# Side-chain edits in a minibinder against a DUF2247 family protein

The target was a DUF2247 family protein from Gammaproteobacteria.

Target sequence: MTPIEILRKLDLLCWSVIFFGFRKGWVSRKDLSGYALYLLNNGSNDEGVALIASAENLEDEELLSLISSQIETVDDALDIEKWRLANLIQISELNANEQMKVNRLQEVYANFGYPEDMASCSIYSQDKVDPLVAMMEVIAQLRVKLDRQINSSQGSQNVSEH

Starting binder sequence: SEKKKKRKKFKKRLRELLKSITPEELKYKLARDIPGFISTLLREAEKLDKAEDDDDDEEPDIDEKNYDNYLRVAKRLLKRFRKSLQ

Predicted structure:
Amino acid sequence: MTPIEILRKLDLLCWSVIFFGFRKGWVSRKDLSGYALYLLNNGSNDEGVALIASAENLEDEELLSLISSQIETVDDALDIEKWRLANLIQISELNANEQMKVNRLQEVYANFGYPEDMASCSIYSQDKVDPLVAMMEVIAQLRVKLDRQINSSQGSQNVSEH
Amino acid sequence: SEKKKKRKKFKKRLRELLKSITPEELKYKLARDIPGFISTLLREAEKLDKAEDDDDDEEPDIDEKNYDNYLRVAKRLLKRFRKSLQ
């Protein structure tokens, strides 16, 4: 699974996360269309969402404007943490040997700016923790942190969905 | 099959909506985006046809349980656009 597919499965996608990822090149037009159709499949009847479903037929300027109009709140730090979590879960799910997973882990560590909670993921760490074991601990901590923040800000209501 | 019949009806209704858009209406930018949405739905319905036949094709992004919702949104886009011209 790709990082964006992981985020969708975890119910962590929102338009802010999508916008951040699209500007970074992590979200394709096909991904945008898929997310928009996913929302329509799950009860959305928003006209802006429907237009984004045609992302492959839209110019960049128009597409960015449509996505931007869907965003209620921007929290770049939260968006980055969601993307980092998805990349780490992707590593944990790779059908690859441990050395390849460790190599990918170092890339994620660097690409996300050497976050403090991943210090034990480094191959240069002196605490003798297996980097992949440390990675699994970071995944668990991020899952708890993100679940806590989402629950405190939303109070989900989805009994009938409409 | 019943699923094929429903899908054919869905595609026919989408094509009818698409044909209803006049060349004069297509001069407006908003009206040009509506055919894009309808065409995306038609392409996804084509993927459903192929998935039934032998399904190593691209995974469809639409759910056949939601045909009425897709049509409702497409019609509302057109209706709102046309109302804005009055």

All structures and binding effects described here were computed and would need experimental confirmation.

## 1. F37Y + V73G

F37Y + V73G was predicted to strongly disfavor complex formation, and the starting design remained the reference. F37, in binder helix 3, had rested against target L40, A50 and A53, and V73, in helix 4, against target N45. The mutant had no reliable pose. A hydroxyl on a nonpolar patch or a helix loosened by glycine could each have been responsible.

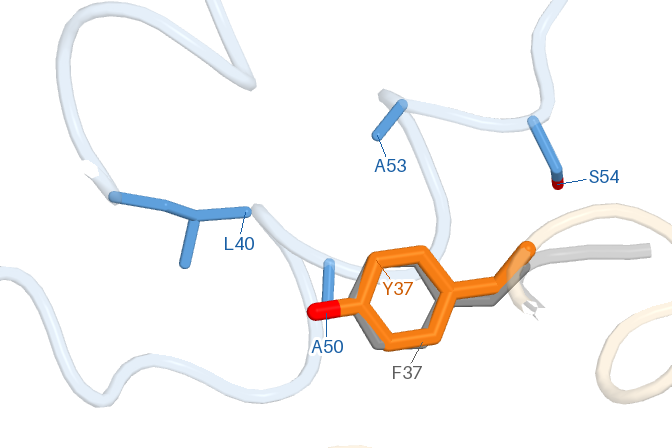
F37Y beside target L40, A50, A53 and S54, with the old side chain gray, the new one orange and target residues blue. Only one of the repeated predictions is pictured each time, with dashes for its possible hydrogen bonds; some don't hold up in repeat predictions, and the text doesn't count them.

## 2. L41K + N69Q

The L41K + N69Q mutant's predicted binding fell far short of the reference, and no convincing complex emerged. L41 in helix 3 had only grazed target L37, while N69 in helix 4 had hydrogen-bonded to the backbone of target L40 and S44. Lysine may have been unwelcome near a leucine, or the more flexible glutamine may have held those bonds poorly.

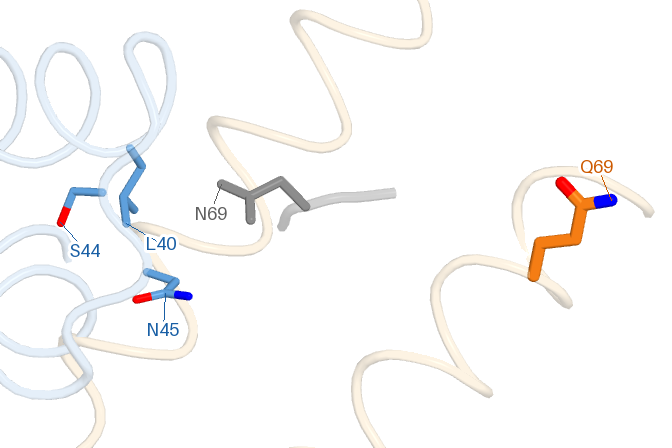
N69Q near target L40, S44 and N45, with the mutant laid onto the reference pose.

## 3. D33K + D61L

Under D33K + D61L, the modelled interface became stronger, and this mutant became the reference. D33 in helix 3 had sat near the like charge of target E62, whereas K33 lay against target L51 and L58. In the binder's loop, L61 kept the contact with target L37 and the backbone hydrogen bond to target N41, but left target G34. Relieved repulsion and better nonpolar packing plausibly outweighed the loss of binder K29's salt bridge to target E62.

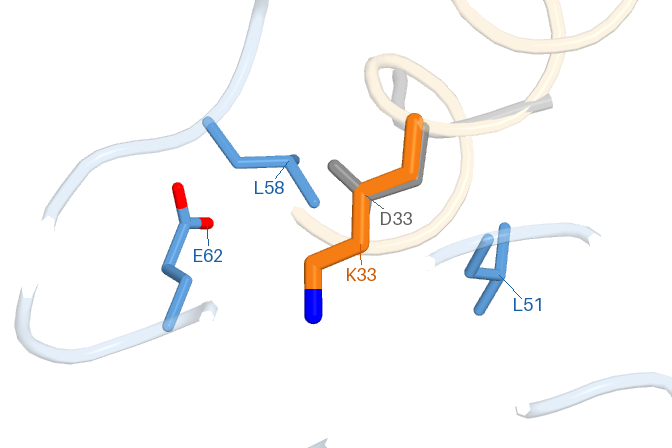
D33K with target L51, L58 and E62.

## 4. R43E + D63T

Swapped into the reference, R43E + D63T impaired predicted binding and was dropped. R43 in helix 3 had lightly touched target E56, and glutamate placed a like charge beside it. In the loop, T63 only brushed target N41, against which D63 had packed. Either change could explain the decline, which came despite new packing between binder R80 and target E47.

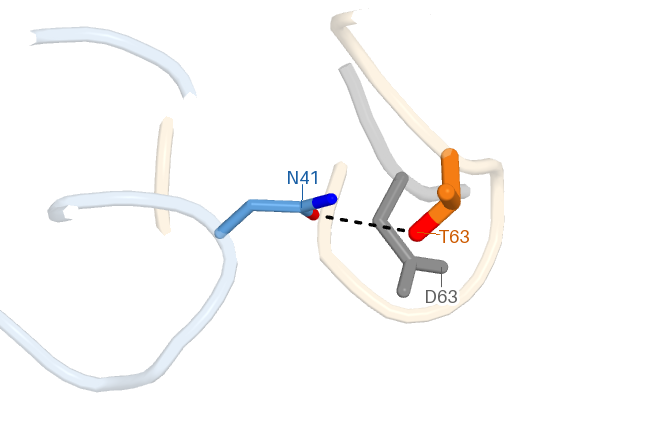
D63T beside target N41.

## 5. E59Y + I62M + N66L

With E59Y + I62M + N66L in the binder, predicted affinity fell sharply and the pose became uncertain. In the loop, E59 had lacked a stable contact and I62 had leaned on target L37. N66 in helix 4 had hydrogen-bonded to the backbone of target N41. A leucine side chain cannot make that bond, which offered one possible cause among the three edits.

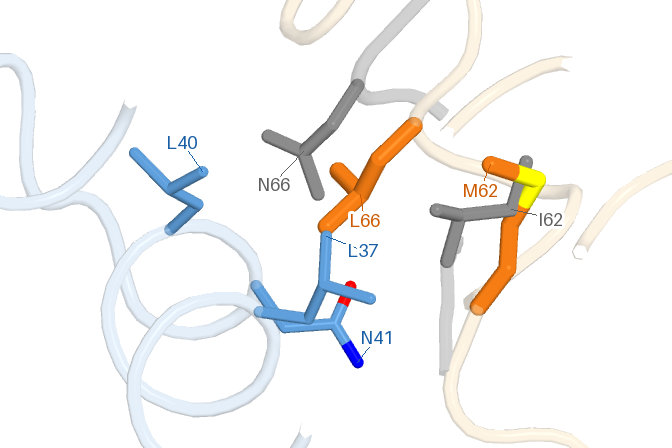
N66L and I62M with target L37, L40 and N41.

## 6. E59D + V73E + R76K

E59D + V73E + R76K was computed to weigh heavily against complex formation, leaving no dependable pose. Binder V73 had packed against target N45, while R76, also in helix 4, had bonded to that residue's backbone and lain against target E47. Glutamate at 73 may have brought negative charge too near target E47, though the other edits were not excluded.

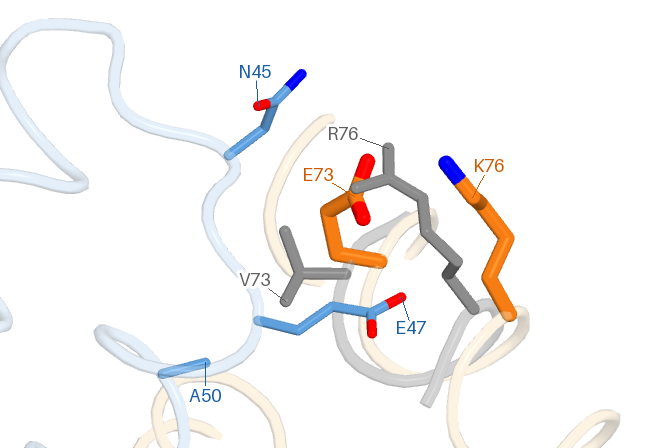
V73E and R76K near target N45, E47 and A50, with the mutant laid onto the reference pose.

## 7. F37I + R76Y

The F37I + R76Y mutant greatly underperformed the reference in predicted binding and could not be placed with confidence. Isoleucine is hydrophobic, but may not have covered target L40, A50 and A53 as the flat ring of binder F37 had. A bulky tyrosine at 76 might equally have fitted poorly beside target N45 and E47.

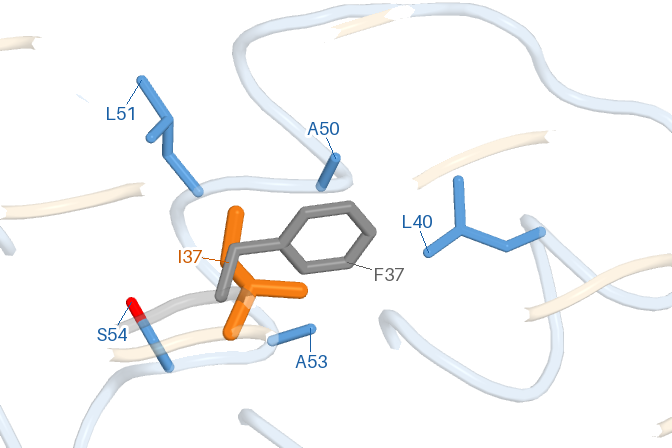
F37I with target L40, A50, L51, A53 and S54.

## 8. K29F + L41F + E44M

Under K29F + L41F + E44M, all in helix 3, the modelled interface became much weaker, with no settled pose. K29 had been at the margin of target E62, L41 had skimmed target L37, and E44 had packed against that same leucine. Added hydrophobic bulk might have been expected to suit the leucine, so the earlier contacts did not explain the result.

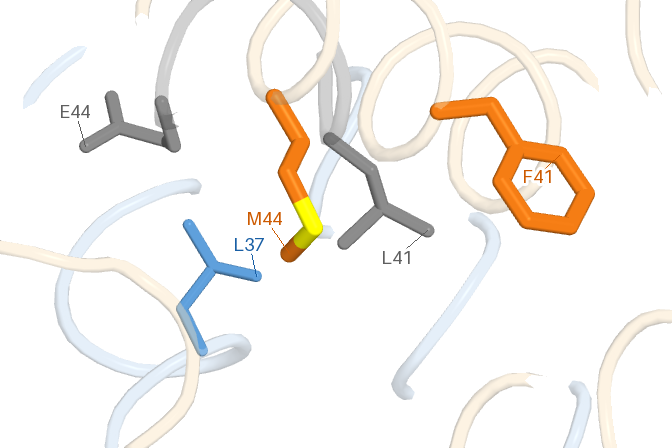
E44M and L41F near target L37, with the mutant laid onto the reference pose.

## 9. E59T + L77Q

Introduced into the reference, E59T + L77Q severely impaired predicted binding. Binder position 59 had no lasting contact before or after. L77 in helix 4 had packed against target E47 and L51; glutamine hydrogen-bonded to target E47 but no longer reached the leucine. Binder E44 also lost its hold on target L37. The new polar bonds apparently did not repay the lost nonpolar packing.

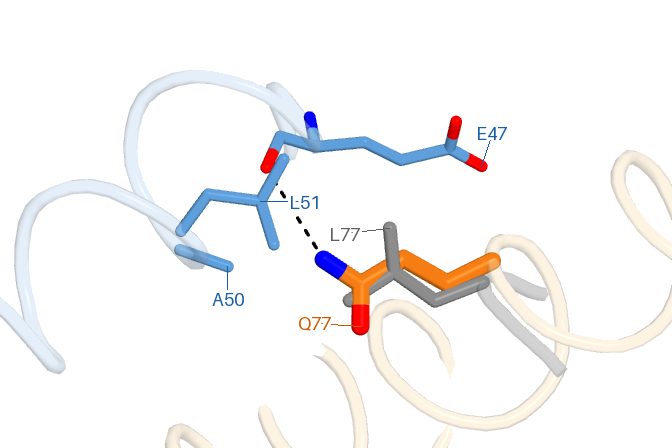
L77Q with target E47, A50 and L51.

## 10. E58D + E59K

When E58D + E59K entered the binder's loop, predicted affinity held about level, and the reference was retained. The shorter D58 gave up a salt bridge to target K30, K59 found no regular partner, and binder R80 gained packing against target E47. The salt bridge therefore seemed dispensable, unless that gain masked its loss.

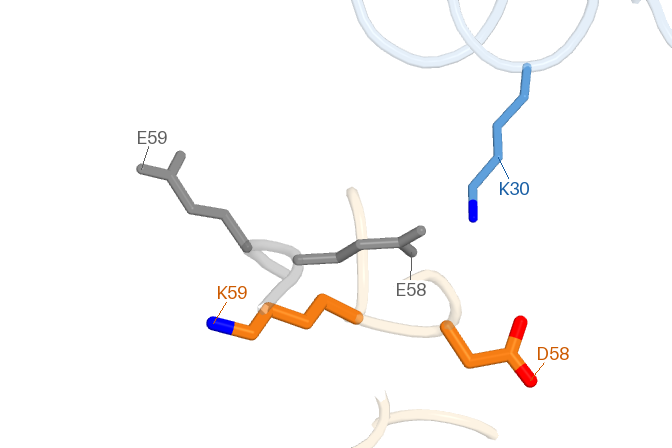
E58D and E59K near target K30, with the old binder laid onto the new pose.

## 11. L77N + R80K

L77N + R80K was predicted to make complex formation far less favorable, and no trustworthy pose was found. Both edits lay in helix 4, where R80 had formed a salt bridge with target E47. Lysine preserved the charge, but asparagine removed the hydrophobic side chain facing target L51. Together with mutant 9, this suggested that position 77 needed nonpolar character, although neither mutant isolated it.

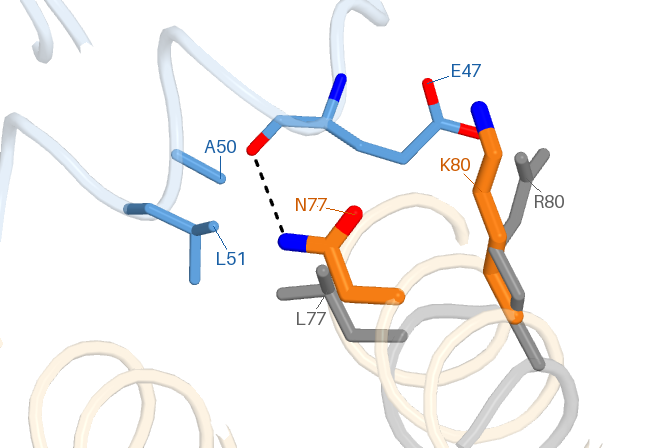
L77N and R80K with target E47, A50 and L51.

## 12. E44A + R80Q

The E44A + R80Q mutant's computed binding was far below that of the reference, and its placement was unresolved. Alanine removed most of the side chain that had lain against target L37, and glutamine could not supply the salt bridge to target E47. Weakening helices 3 and 4 together may have been too costly.

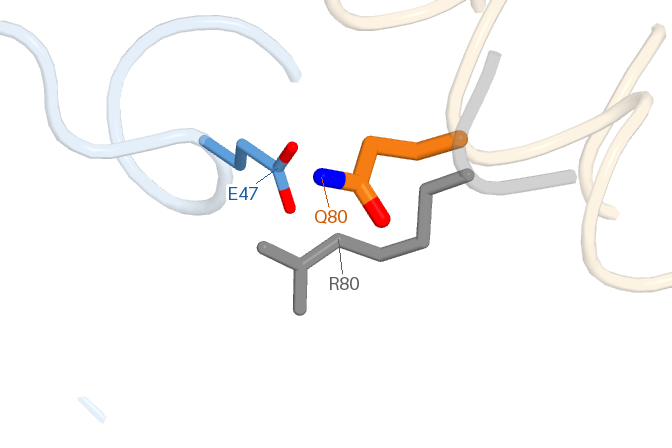
R80Q beside target E47.

## 13. I62V + N69G

Under I62V + N69G, the predicted interface weakened greatly and lacked a credible pose. Valine shortened a loop side chain that had touched target L37. Glycine removed the group that had hydrogen-bonded to the backbone of target S44, and may also have destabilized binder helix 4.

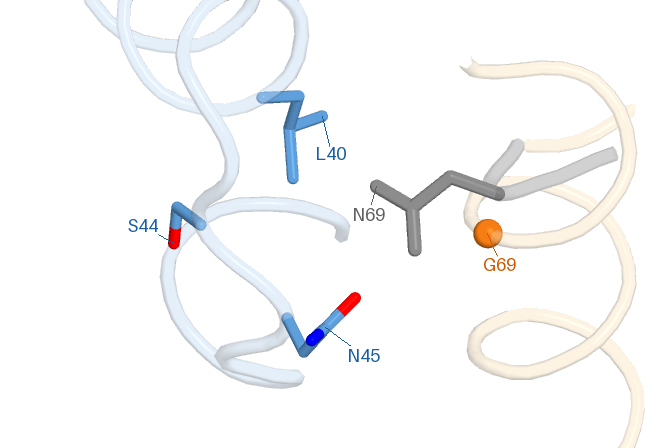
N69G with target L40, S44 and N45.

## 14. N69H + R76Q

Placed in the reference, N69H + R76Q boosted predicted binding, and both edits were carried forward. H69 kept the bond to the backbone of target S44, added one to that of target L40, and packed against target N45. Its rigid, polar ring seemed well matched to this stretch of backbone. Q76 exchanged arginine's bond to the target N45 backbone for one to target E47.

Elsewhere, binder K33 and R80 gained packing against target E62 and E47, respectively, while binder N66 and Y70 lost it against target N41 and L40. The benefit could not be assigned to either edit alone.

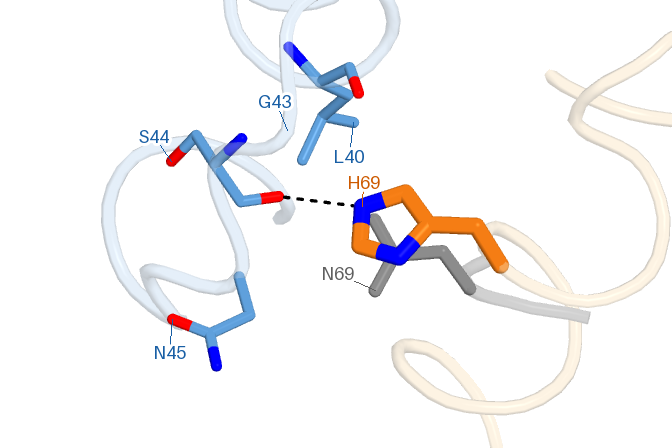
N69H with target L40, G43, S44 and N45.

## 15. E59L + L61F + R80Q

With E59L + L61F + R80Q in the binder, predicted affinity fell, and the edits were discarded. L59 remained without a steady partner, and F61 kept leucine's contacts while also reaching target G34. Q80 still lay against target E47 but lost the salt bridge. That loss was a plausible cause, since R80Q had also been present in mutant 12.

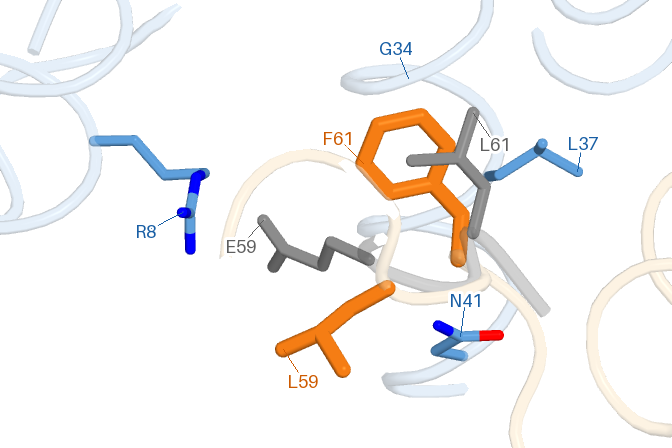
L61F and E59L with target R8, G34, L37 and N41.

## 16. L30E + T40V + Y70F

L30E + T40V + Y70F was predicted to favor complex formation and gave the new reference. In helix 3, E30 gave up a faint contact with target L51, and V40 packed against target L37 and S54, which threonine had only skirted. In helix 4, F70 traded tyrosine's hydrogen bond to target N41 for packing against target L40 and N41. Removing these hydroxyls probably suited the leucine-rich surface, though neither edit was tested alone.

Binder K33 also gained a salt bridge to target E62. Target N41 acquired hydrogen bonds with binder N66 and the backbone of binder D63, while losing the one to binder L61.

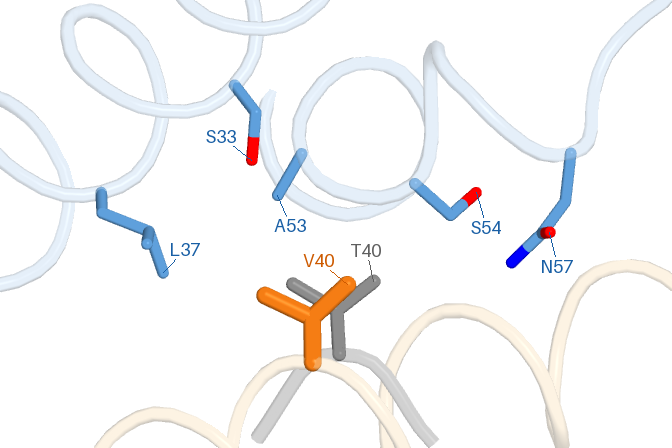
T40V with target S33, L37, A53, S54 and N57.

## 17. D63E + R80H

The D63E + R80H mutant's predicted binding paralleled the reference, which stayed in place. Binder E63 kept the backbone hydrogen bond to target N41 and added packing against it. H80 still packed against target E47, with a hydrogen bond in place of the salt bridge. Q80 had made neither bond in mutant 15, suggesting that a polar link mattered more than a full charge.

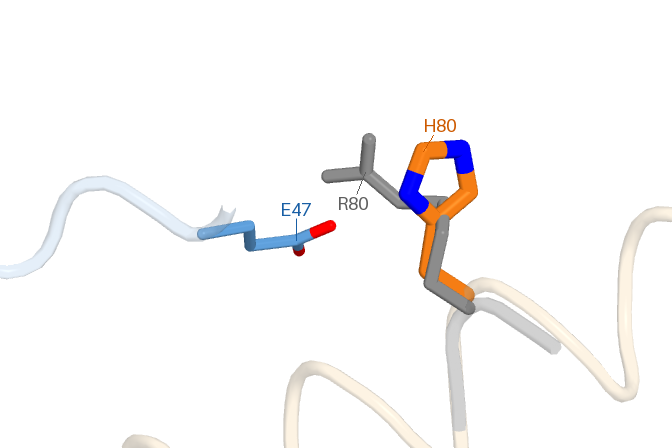
R80H beside target E47.

## 18. N66S + R80H

Under N66S + R80H, the modelled interface became neither clearly stronger nor weaker, and the reference was unchanged. Binder S66 reproduced asparagine's hydrogen bonds to target N41, and H80 again bonded to target E47. Both substitutions were probably tolerated because they preserved the polar pairing.

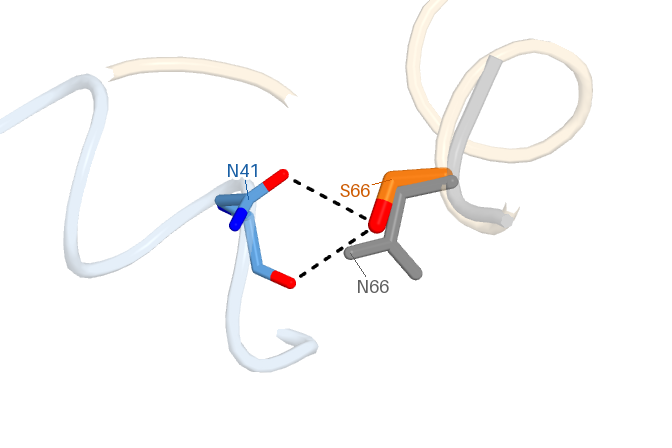
N66S beside target N41.

## The best design and what the target favored

Mutant 16 was the best design, with a confidently modelled interface and far better predicted binding than the start. It carried L30E + D33K + T40V + D61L + N69H + Y70F + R76Q.

Final binder sequence: SEKKKKRKKFKKRLRELLKSITPEELKYKEARKIPGFISVLLREAEKLDKAEDDDDDEEPLIDEKNYDHFLRVAKQLLKRFRKSLQ

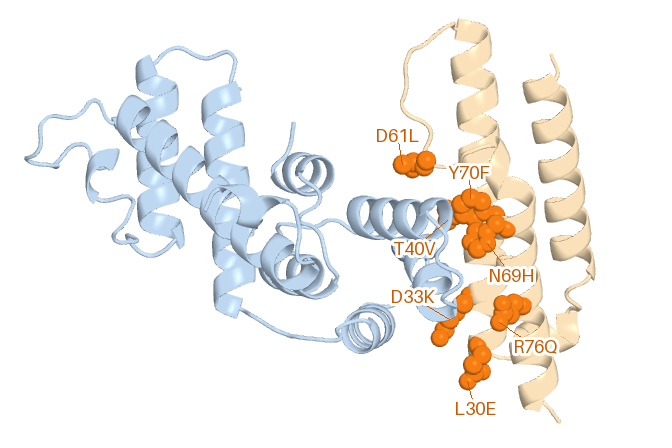
The whole final complex, with the target pale blue, the binder pale orange and side chains that differ from the start as orange spheres.

Every mutant combined edits, so the preferences of single positions remained inferences. The predictions favored a nonpolar center: binder F37 against target L40, A50 and A53, V40 and L61 against target L37, F70 against target L40, and L77 against target L51. Binder E44 and V73 added packing against target L37 and N45, respectively.

Around this center, they favored hydrogen-bonding side chains: asparagine or serine at binder 66 for target N41, histidine at 69 for the target L40 and S44 backbone, and glutamine at 76 with arginine or histidine at 80 for target E47. Binder K33 and R43 complemented target E62 and E56. Binder E59 paired with target R8 in the final model, although it had shown no stable contact earlier.

The predictions argued against acidic residues facing the target's glutamates, polar replacements for binder L77, glycine in helix 4, and side chains at 66 or 80 that lost their polar bond. Neither replacement of binder F37 appeared in a favorable mutant, and extra hydrophobic bulk at the margins brought no predicted benefit in the combinations tried.